The target is an HTH cro/C1-type domain-containing protein from bacteria.

Target sequence: MLFRRIRDLREDKDLNQSAIAGYLGIDQSTYSGYELGKVNVPIEALMKLADFHAVSLDYLTGRTNVKQAYPKE

Starting antibody Fv, numbered sequentially along each chain (H: marks heavy, L: marks light, and target residues take no prefix): VH: EVQLVQSGAEVKKPGSSVKVSCKASGYTSNRNAVSWVRQAPGQGLEWMGEILTLVDYAYYAQKFQGRVTITADESTSTAYMELSSLRSEDTAVYYCARRDLTKHKPPYWGQGTLVTVSS VL: NFMLTQPHSVSESPGKTVTISCTRSSGSIGSMPVQWYQQRPGSAPTTVIYRNSNRPSGVPDRFSGSIDSSSNSASLTISGLKTEDEADYYCQSRDKKDPPVVFGGGTKLTVL

Backbone model:
């Protein structure tokens, strides 16, 4: 499944793929597979990406155009 | 508006180390990228490395791998660059450049720190 | 790694338009954002264009940036040249995959 905003948010921040892969604790080739939709993105990785980019999971996965996440407890 | 203030100029001997600081003032998020870029006299800009402050993750140009360490202290909004085993070719102005990763904003540059390596 | 090649110098008269090129040696110019920095003598660089074509607040609209996939290059265009535009200009991009951030060699703009 392709989540276009994963790539778009990284490019908008002027970050290379190795930087995000390092944050996720994975190799660059696996992360590249996430951006291309060739590798299923684990929910834990989606949550980390949402936290890193300061956006909601719904925004990150394209289910809304609203960036703001619900408040945490 | 964020302002970056770097530590003062330094004169160092070959073989020693230097640590340059870069303090941000004004309101900033904890999601920043801070690059370190140097410029030898009469030369262009050369990227050394970058730190992602939220996750304390630093990465470096291959040329400097093993000699440079970039760190950050979020409590003081300060980033540091330490360069070891100095030699005369390391004489340069060292700049920090900081960008806020939560916003679509340009990087801001510090004023520069002259490091002179002479015997 | 790749290189960004800029002309060493350009010159033009006040009120005219100048374009500074920045050509990428390998990989697509469009793969990562291009920034442009202005550096006056004795001063730190300042950002005049980021993410290919965006102007920071306070940068006049006579500064514009673009990319061209056919020539694999970026361009900084300055219209209505003023004497205060005389400076060194650097383009910058990065590798999509790995750490190197690359600066162009710089272009000295003279306004005569």
């Amino acid at each position: 499944m392709l989540f276009r905003r994963i790539r778009d948010l990284r490019e908008d921040k002027d970050l290379n793929q190795s930087a995000i892969a390092g944050y996720l604790g994975i190799d660059q080739s696996t992360y590249s597979g996430y951006e291309l939709g060739k590798v299923n993105v684990p929910i834990e990785a989606l949550m980390k990406l949402a936290d890193f980019h300061a956006v909601s999971l719904d925004y990150l996965t394209g289910r809304t155009n609203v960036k703001q996440a619900y408040p945490k407890e | 508006e964020v302002q970056l203030v770097q530590s003062g100029a330094e004169v160092k001997k070959p073989g020693s180390s230097v640590k340059v600081s870069c303090k941000a003032s004004g309101y900033t998020s904890n999601r920043n990228a801070v690059s370190w870029v140097r410029q030898a006299p009469g030369q262009g800009l050369e990227w050394m490395g970058e730190i992602l402050t939220l996750v304390d993750y630093a990465y470096y140009a291959q040329k400097f791998q093993g000699r440079v360490t970039i760190t950050a202290d979020e409590s003081t909004s300060t980033a540091y660059m330490e360069l070891s085993s100095l030699r005369s070719e390391d004489t340069a102005v060292y700049y920090c450049a900081r960008r806020d990763l939560t916003k679509h904003k340009p990087p801001y540059w510090g004023q520069g720190t002259l490091v002179t390596v002479s015997s | 790694n790749f290189m960004l090649t800029q002309p060493h110098s350009v010159s033009e008269s006040p009120g005219k338009t100048v374009t500074i090129s920045c050509t990428r040696s390998s990989g697509s110019i469009g793969s990562m954002p291009v920034q442009w920095y202005q550096q006056r003598p004795g001063s730190a660089p300042t950002t005049v264009i980021y993410r290919n074509s965006n102007r920071p607040s306070g940068v006049p609209d006579r500064f514009s940036g673009s990319i061209d996939s056919s020539s694999n290059s970026a361009s900084l265009t300055i219209s209505g040249l003023k004497t205060e535009d005389e400076a060194d200009y650097y383009c910058q991009s990065r590798d999509k995959k790995d750490p190197p951030v690359v600066f162009g060699g710089g272009t000295k703009l003279t306004v005569l």

All structures and changes in binding here are computed predictions, and none has been measured.

## Trial 1: H:Y59D and H:R99G

H:Y59, in CDR-H2, rests against A19, while H:R99, in CDR-H3, hydrogen-bonds to the backbone of K13 and D14. Bearing both replacements, the binder is predicted to bind far less strongly, so the starting design remains the parent sequence, the best so far.

The aspartate only grazes N16, the glycine makes no lasting contact, and L:M32 loses touch with L15. Removing the arginine's hold on the backbone is a likely cost, though the missing tyrosine may matter too.

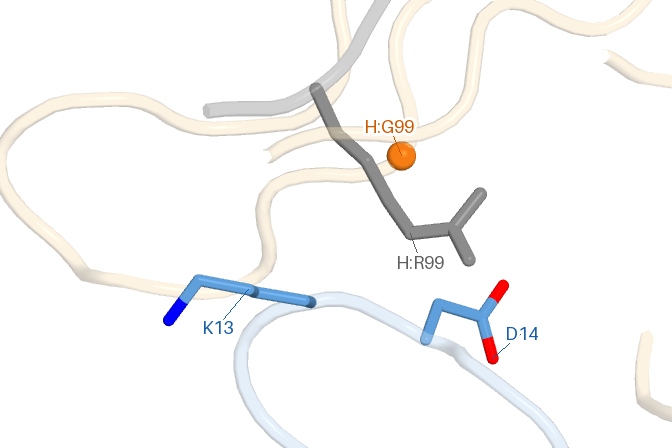
H:R99G near K13 and D14, with the old binder overlaid on the new pose, the old side chain gray, the new residue orange and target residues blue. In every panel, a dashed line is a polar contact in that particular model; some don't hold up in repeat predictions, and the text doesn't count them.

## Trial 2: L:P99L

L:P99, in CDR-L3, only brushes N16. Once it becomes leucine, the binder is modelled as binding more loosely, and the proline stays.

The leucine reaches D14, L15 and N16, but neighbouring L:D98 loses its hydrogen bond to S18. Proline restricts the backbone, and may hold this loop in a shape worth more than the added contact.

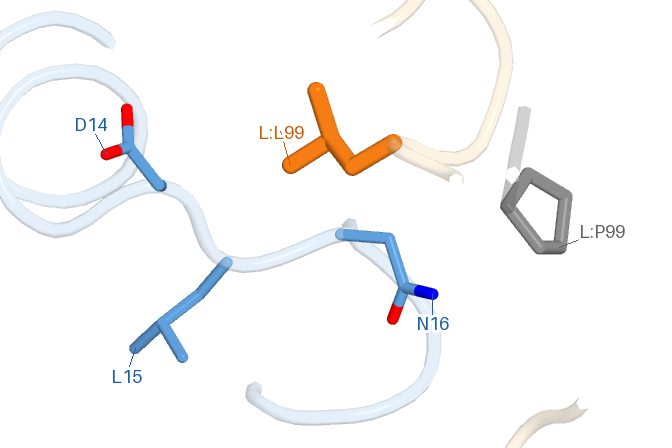
L:P99L beside D14, L15 and N16, with the old binder overlaid on the new pose.

## Trial 3: L:Q92K and L:R94H

In CDR-L3, L:Q92 just reaches D14. L:R94 lies against D14 and L15, forming a salt bridge with D14 and a hydrogen bond to its backbone. With both replacements in place, the binder plausibly binds worse, by the prediction, and neither is kept.

The lysine stays marginal. The histidine touches both residues and hydrogen-bonds to D14 but, being mostly neutral, offers no salt bridge, a likely penalty. L:M32 also loses D14 and L15, and L:Q35 loses its bond to D14.

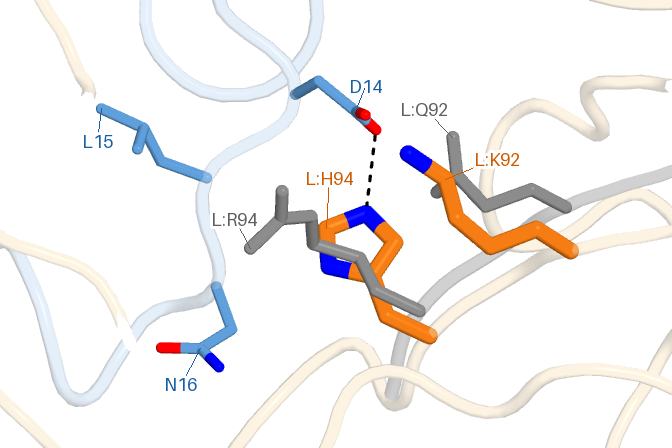
L:R94H and L:Q92K with D14, L15 and N16.

## Trial 4: H:Y57F and L:K96S

H:Y57, in CDR-H2, covers A19 and G22 on a target helix. L:K96, in CDR-L3, leans on Q17, and their backbones share a hydrogen bond. Computed against the parent sequence, the pair is about flat for binding and is not adopted.

Phenylalanine covers the same patch, while serine keeps the Q17 bond and adds one from its backbone to R10. H:R31 loses contact with A54, and L:K97 with Q28. Neither the tyrosine hydroxyl nor the lysine side chain appears essential.

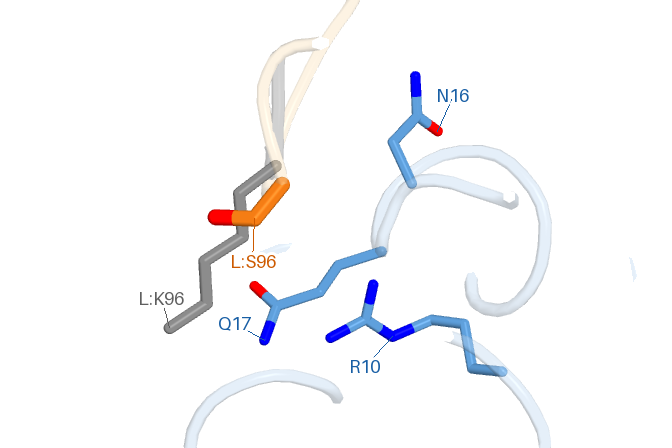
L:K96S with R10, N16 and Q17.

## Trial 5: H:H104S and L:P33K

H:H104, in CDR-H3, sits against D12, and L:P33, in CDR-L1, skims E11 and D14. This variant is a keeper: it is predicted to bind better and becomes the parent sequence.

The serine has no steady partner and L:R94 slips off L15, but L:K33 presses on D14 and hydrogen-bonds to it through its own backbone. Proline lacks a backbone NH, so replacing it may supply a donor for D14, although the two replacements are not tested separately.

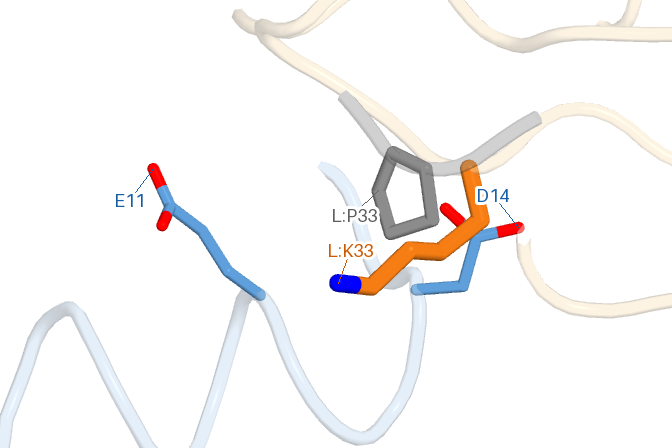
L:P33K beside E11 and D14.

## Trial 6: H:Y57W and H:L101E

H:Y57 lies over A19 and G22, while H:L101, in CDR-H3, nestles against K13 and L15. Carrying these replacements, the binder is expected to bind less strongly, so the parent sequence stands.

Tryptophan hydrogen-bonds to the A19 backbone and touches G22 and Y23. Glutamate forms a salt bridge with K13, as H:K103 does with D12, and leaves L15, which H:L52 now reaches. However, H:R31 loses its bonds to the D51 and F52 backbone, and L:K33 its bond to D14. These losses, or placing a charge beside nonpolar L15, may outweigh the gains.

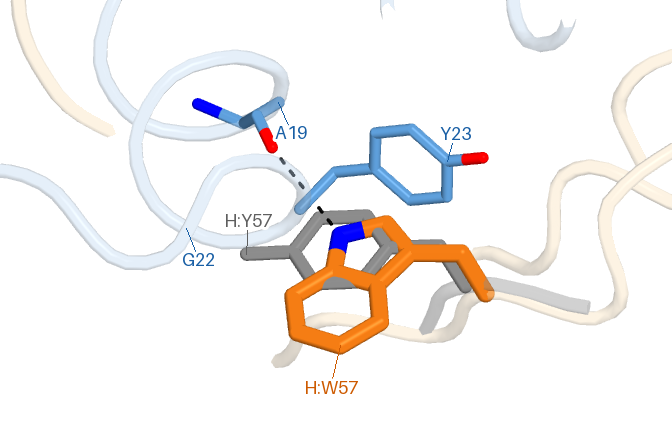
H:Y57W with A19, G22 and Y23, with the old binder overlaid on the new pose.

## Trial 7: H:R99N and H:L101F

H:R99 bonds to the K13 and D14 backbone and rests on D14, and H:L101 touches K13 and L15. Once both are replaced, the modelled binding is looser, and the pair is discarded.

Phenylalanine keeps the leucine's partners, but the short asparagine has no stable contact, which points to the lost arginine as the likelier cause. Elsewhere, L:D98 loses its S18 bond and L:K96 sits near the similarly charged R10.

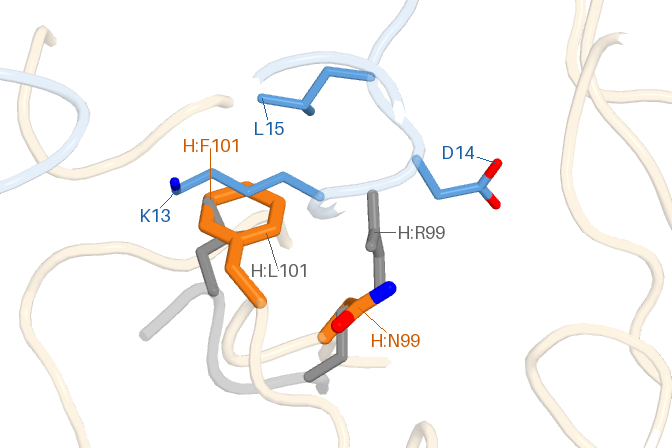
H:L101F and H:R99N with K13, D14 and L15.

## Trial 8: H:L54F

H:L54, in CDR-H2, has no consistent contact with the target. With phenylalanine in place, the prediction is for better binding, and H:L54F joins the parent sequence.

The new ring settles against the target's F52. The larger aromatic side chain probably spans a gap that leucine cannot fill, burying more nonpolar surface.

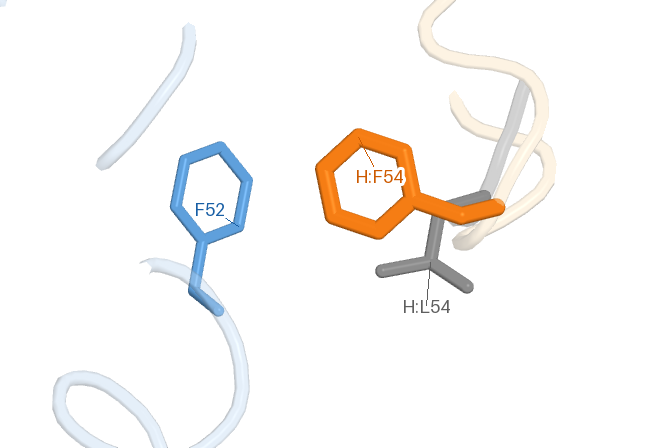
H:L54F next to the target's F52.

## Trial 9: H:F54L and L:K97Y

H:F54 rests on F52. L:K97, in CDR-L3, touches Q28 and uses its backbone to hydrogen-bond with S18. Relative to the parent sequence, the computed outcome is negative for binding, and neither replacement stays.

Tyrosine preserves the lysine's contacts and adds Q17, while leucine hardly reaches F52. Given trial 8, losing the ring at H:54 probably explains the decline, and the tyrosine does not make up for it.

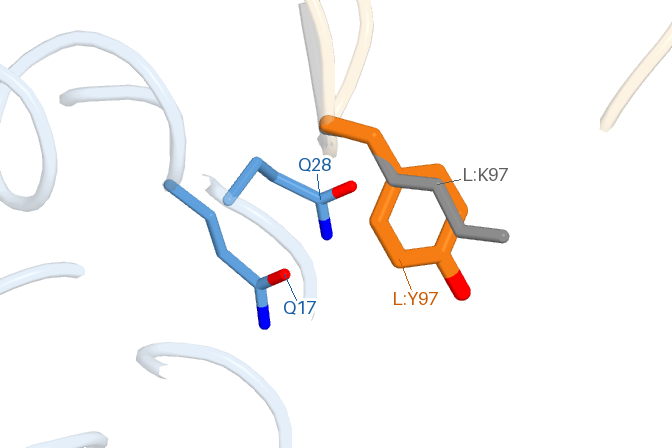
L:K97Y with Q17 and Q28.

## Trial 10: L:D98N

L:D98, in CDR-L3, hydrogen-bonds to S18 through its side chain and to N16 through its backbone. The variant brings no real predicted gain or loss, so the aspartate stays.

Asparagine keeps the N16 bond but not the one to S18, which L:P99 now touches. L:R51 also loses its salt bridge with D12. The backbone may matter more here than the negative charge.

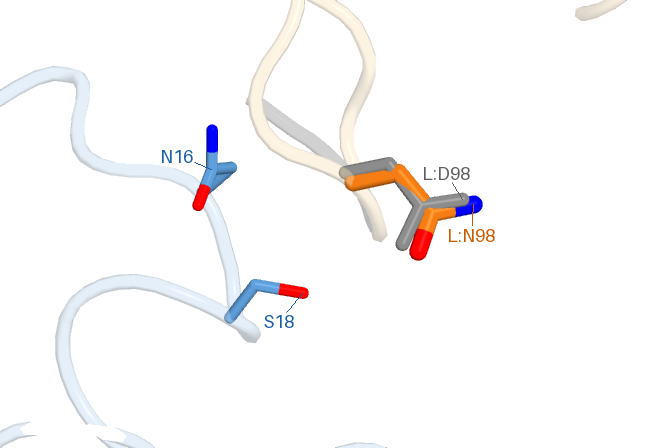
L:D98N with N16 and S18.

## Trial 11: H:F54I

H:F54 holds its ring against F52. Bearing isoleucine instead, the binder is predicted to bind less strongly, and phenylalanine is retained.

Like the original leucine, isoleucine makes no lasting contact. Being hydrophobic seems insufficient here without the ring's reach or flat face.

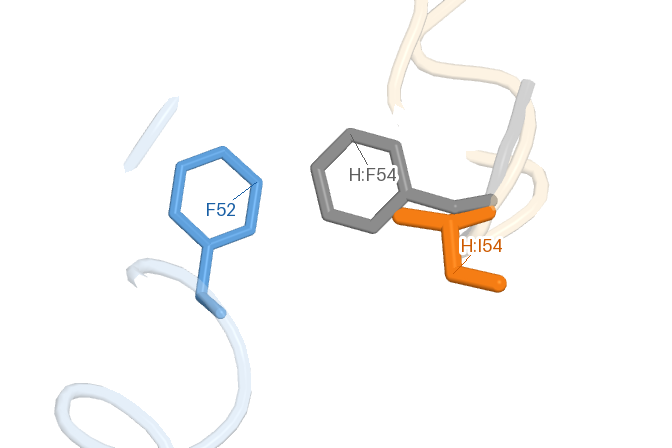
H:F54I next to the target's F52.

## Trial 12: H:L52I

H:L52, in CDR-H2, also leans on the target's F52. Once it becomes isoleucine, the binder is expected to bind much as before, and the parent sequence is unchanged.

Isoleucine maintains the contact. This position apparently lies close enough to F52 for either branching pattern to serve.

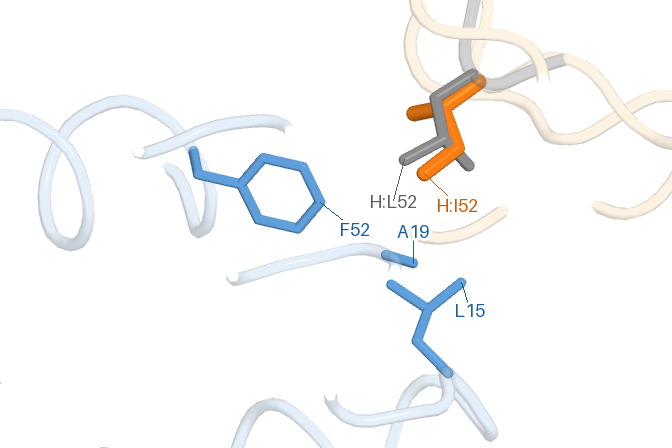
H:L52I with L15, A19 and F52.

## Trial 13: H:R99Y and L:R94Y

Both arginines hydrogen-bond to the D14 backbone. H:R99 also bonds to that of K13, and L:R94 forms a salt bridge with D14. With tyrosines in their place, the binder plausibly binds far worse, according to the prediction, and the arginines stay.

H:Y99 finds no steady partner and L:Y94 merely rests on D14. L:K33 loses its D14 bond, L:M32 leaves L15, and H:Y57 trades A19 for Y23. A new salt bridge from L:R51 to D14 does not rescue the variant. Neutral rings seem poor substitutes for charged donors around this acidic loop.

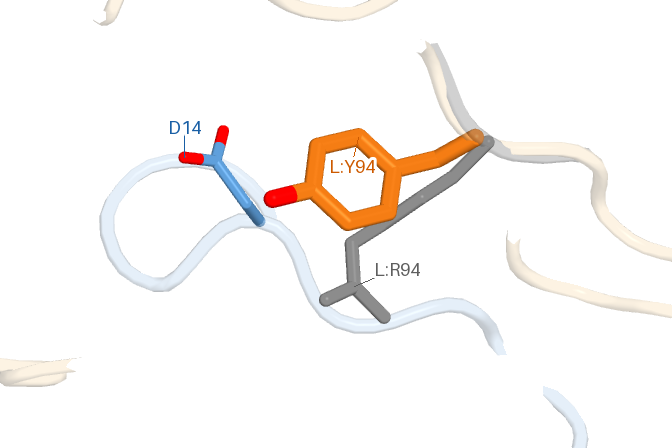
L:R94Y beside D14.

## Trial 14: H:E50D and L:K96R

H:E50, in CDR-H2, lightly touches L15, and L:K96 lies against Q17, bonded backbone to backbone. Computed against the parent sequence, the pair is strongly negative for binding and is set aside.

The shorter aspartate loses L15, and arginine keeps only the backbone bond. H:R31 parts from A54, H:V55 from F52, and L:D98 loses its S18 bond. Such scattered losses could reflect shifted loops, but the contacts do not fully explain so large a fall from charge-preserving replacements.

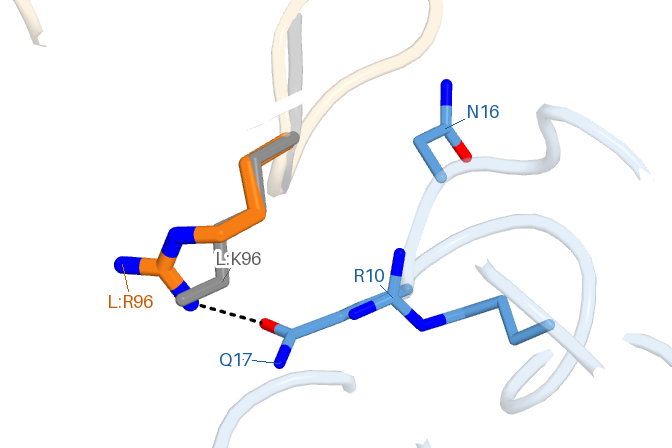
L:K96R with R10, N16 and Q17.

## Trial 15: H:V55I and L:S31L

H:V55, in CDR-H2, fits against Y23 and F52, while L:S31, in CDR-L1, has no regular target contact. This variant is one to drop, with worse predicted binding.

Isoleucine keeps Y23 but loses F52, leucine only grazes E11, and L:K96 comes near the positive R10. Valine may fit its niche better, though either replacement could be responsible.

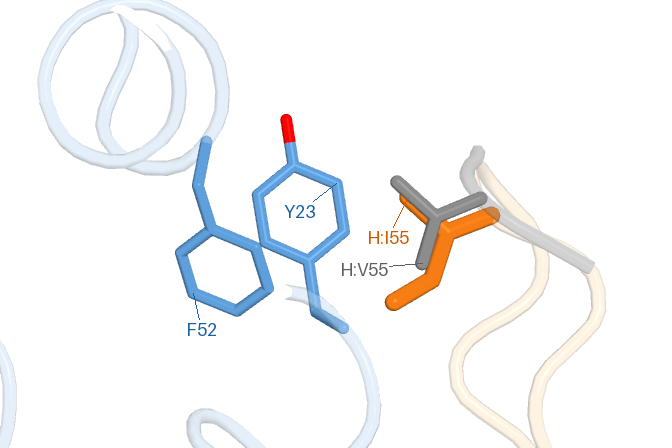
H:V55I with Y23 and F52.

## Trial 16: H:T102D and H:S104H

Neither H:T102 nor H:S104, both in CDR-H3, touches the target steadily. Bearing the two replacements, the binder is predicted to bind more strongly, and it becomes the parent sequence.

Aspartate forms a salt bridge with K13, and the restored histidine rests on D12 and hydrogen-bonds to it. H:R31 ends up near the like charge of K13 and loses its D51 bond and A54 contact. Complementing both D12 and K13 seems to outweigh those costs, although neither replacement can take sole credit.

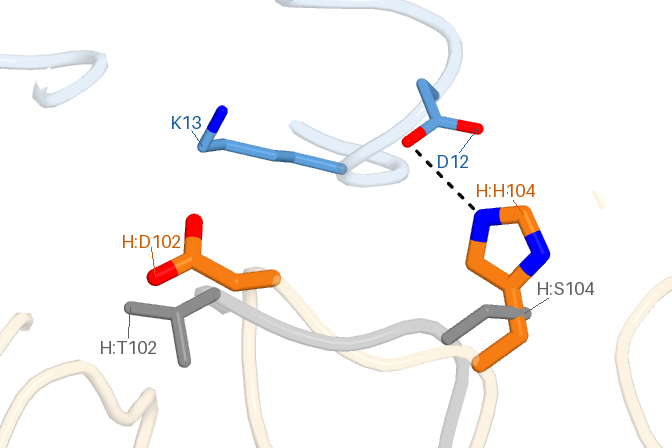
H:S104H and H:T102D with D12 and K13.

## Trial 17: L:K33Y and L:D95H

L:K33 touches D14 and bonds to it through its backbone, while L:D95, in CDR-L3, brushes N16. Once both are replaced, modelled binding is about as before, and the parent sequence is retained.

Histidine adds a bond from its backbone to N16, with no evident benefit. Tyrosine reproduces the lysine's contacts, suggesting that L:33 needs an available backbone NH more than a positive charge.

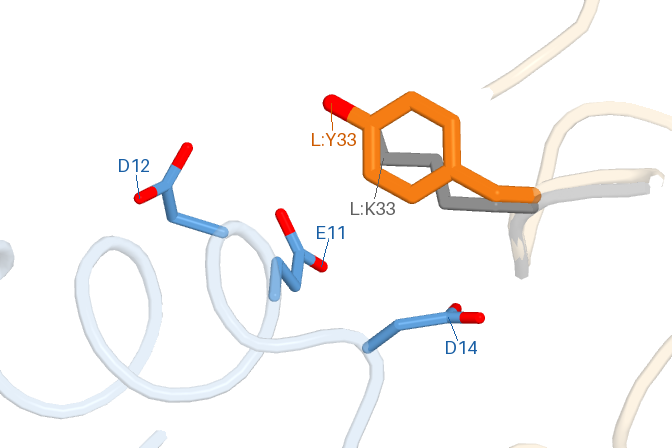
L:K33Y with E11, D12 and D14.

## What this target wants

The best design comes from trial 16 and is predicted to bind far better than the start. It carries H:L54F, H:T102D and L:P33K, with H:104 back at its original histidine.

Final sequence: VH: EVQLVQSGAEVKKPGSSVKVSCKASGYTSNRNAVSWVRQAPGQGLEWMGEILTFVDYAYYAQKFQGRVTITADESTSTAYMELSSLRSEDTAVYYCARRDLDKHKPPYWGQGTLVTVSS VL: NFMLTQPHSVSESPGKTVTISCTRSSGSIGSMKVQWYQQRPGSAPTTVIYRNSNRPSGVPDRFSGSIDSSSNSASLTISGLKTEDEADYYCQSRDKKDPPVVFGGGTKLTVL

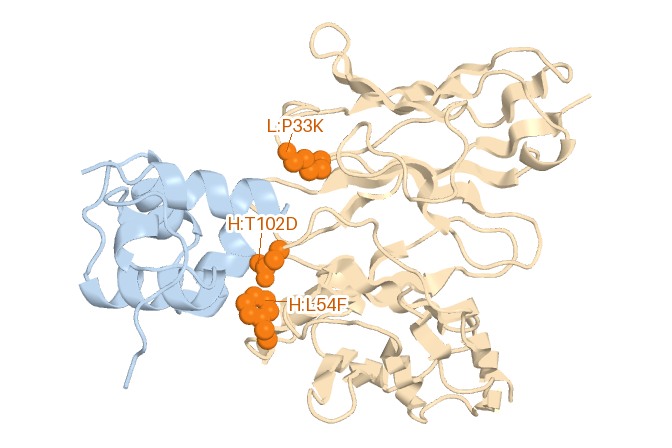
The final complex, with the target pale blue, the binder pale orange and side chains that differ from the start as orange spheres.

The predictions favor a binder that surrounds D12 to L15 with complementary partners. Arginines at H:99 and L:94 hold the backbone around D14, and every variant lacking either fares worse, though always alongside another replacement. The favored arrangement also has a backbone donor at L:33, aspartate at H:102 facing K13, H:H104 and L:R51 at D12, and nonpolar H:L101 and L:M32 against L15.

At F52, the predictions favor an aromatic ring at H:54, the only gain traced to a single replacement, supported by leucine or isoleucine at H:52 and valine at H:55. Tyrosine or phenylalanine at H:57 suits A19 and G22, with H:Y59 alongside. L:96 to L:98 engage N16 to S18 largely through their backbone and tolerate some side-chain changes, while L:99 does better as proline than leucine.

The variants to avoid, as modelled, remove those arginines, put leucine or isoleucine at H:54, or gain contacts at the expense of existing hydrogen bonds. Even conservative replacements need care, since H:E50D with L:K96R keeps every charge and is still predicted to bind far worse.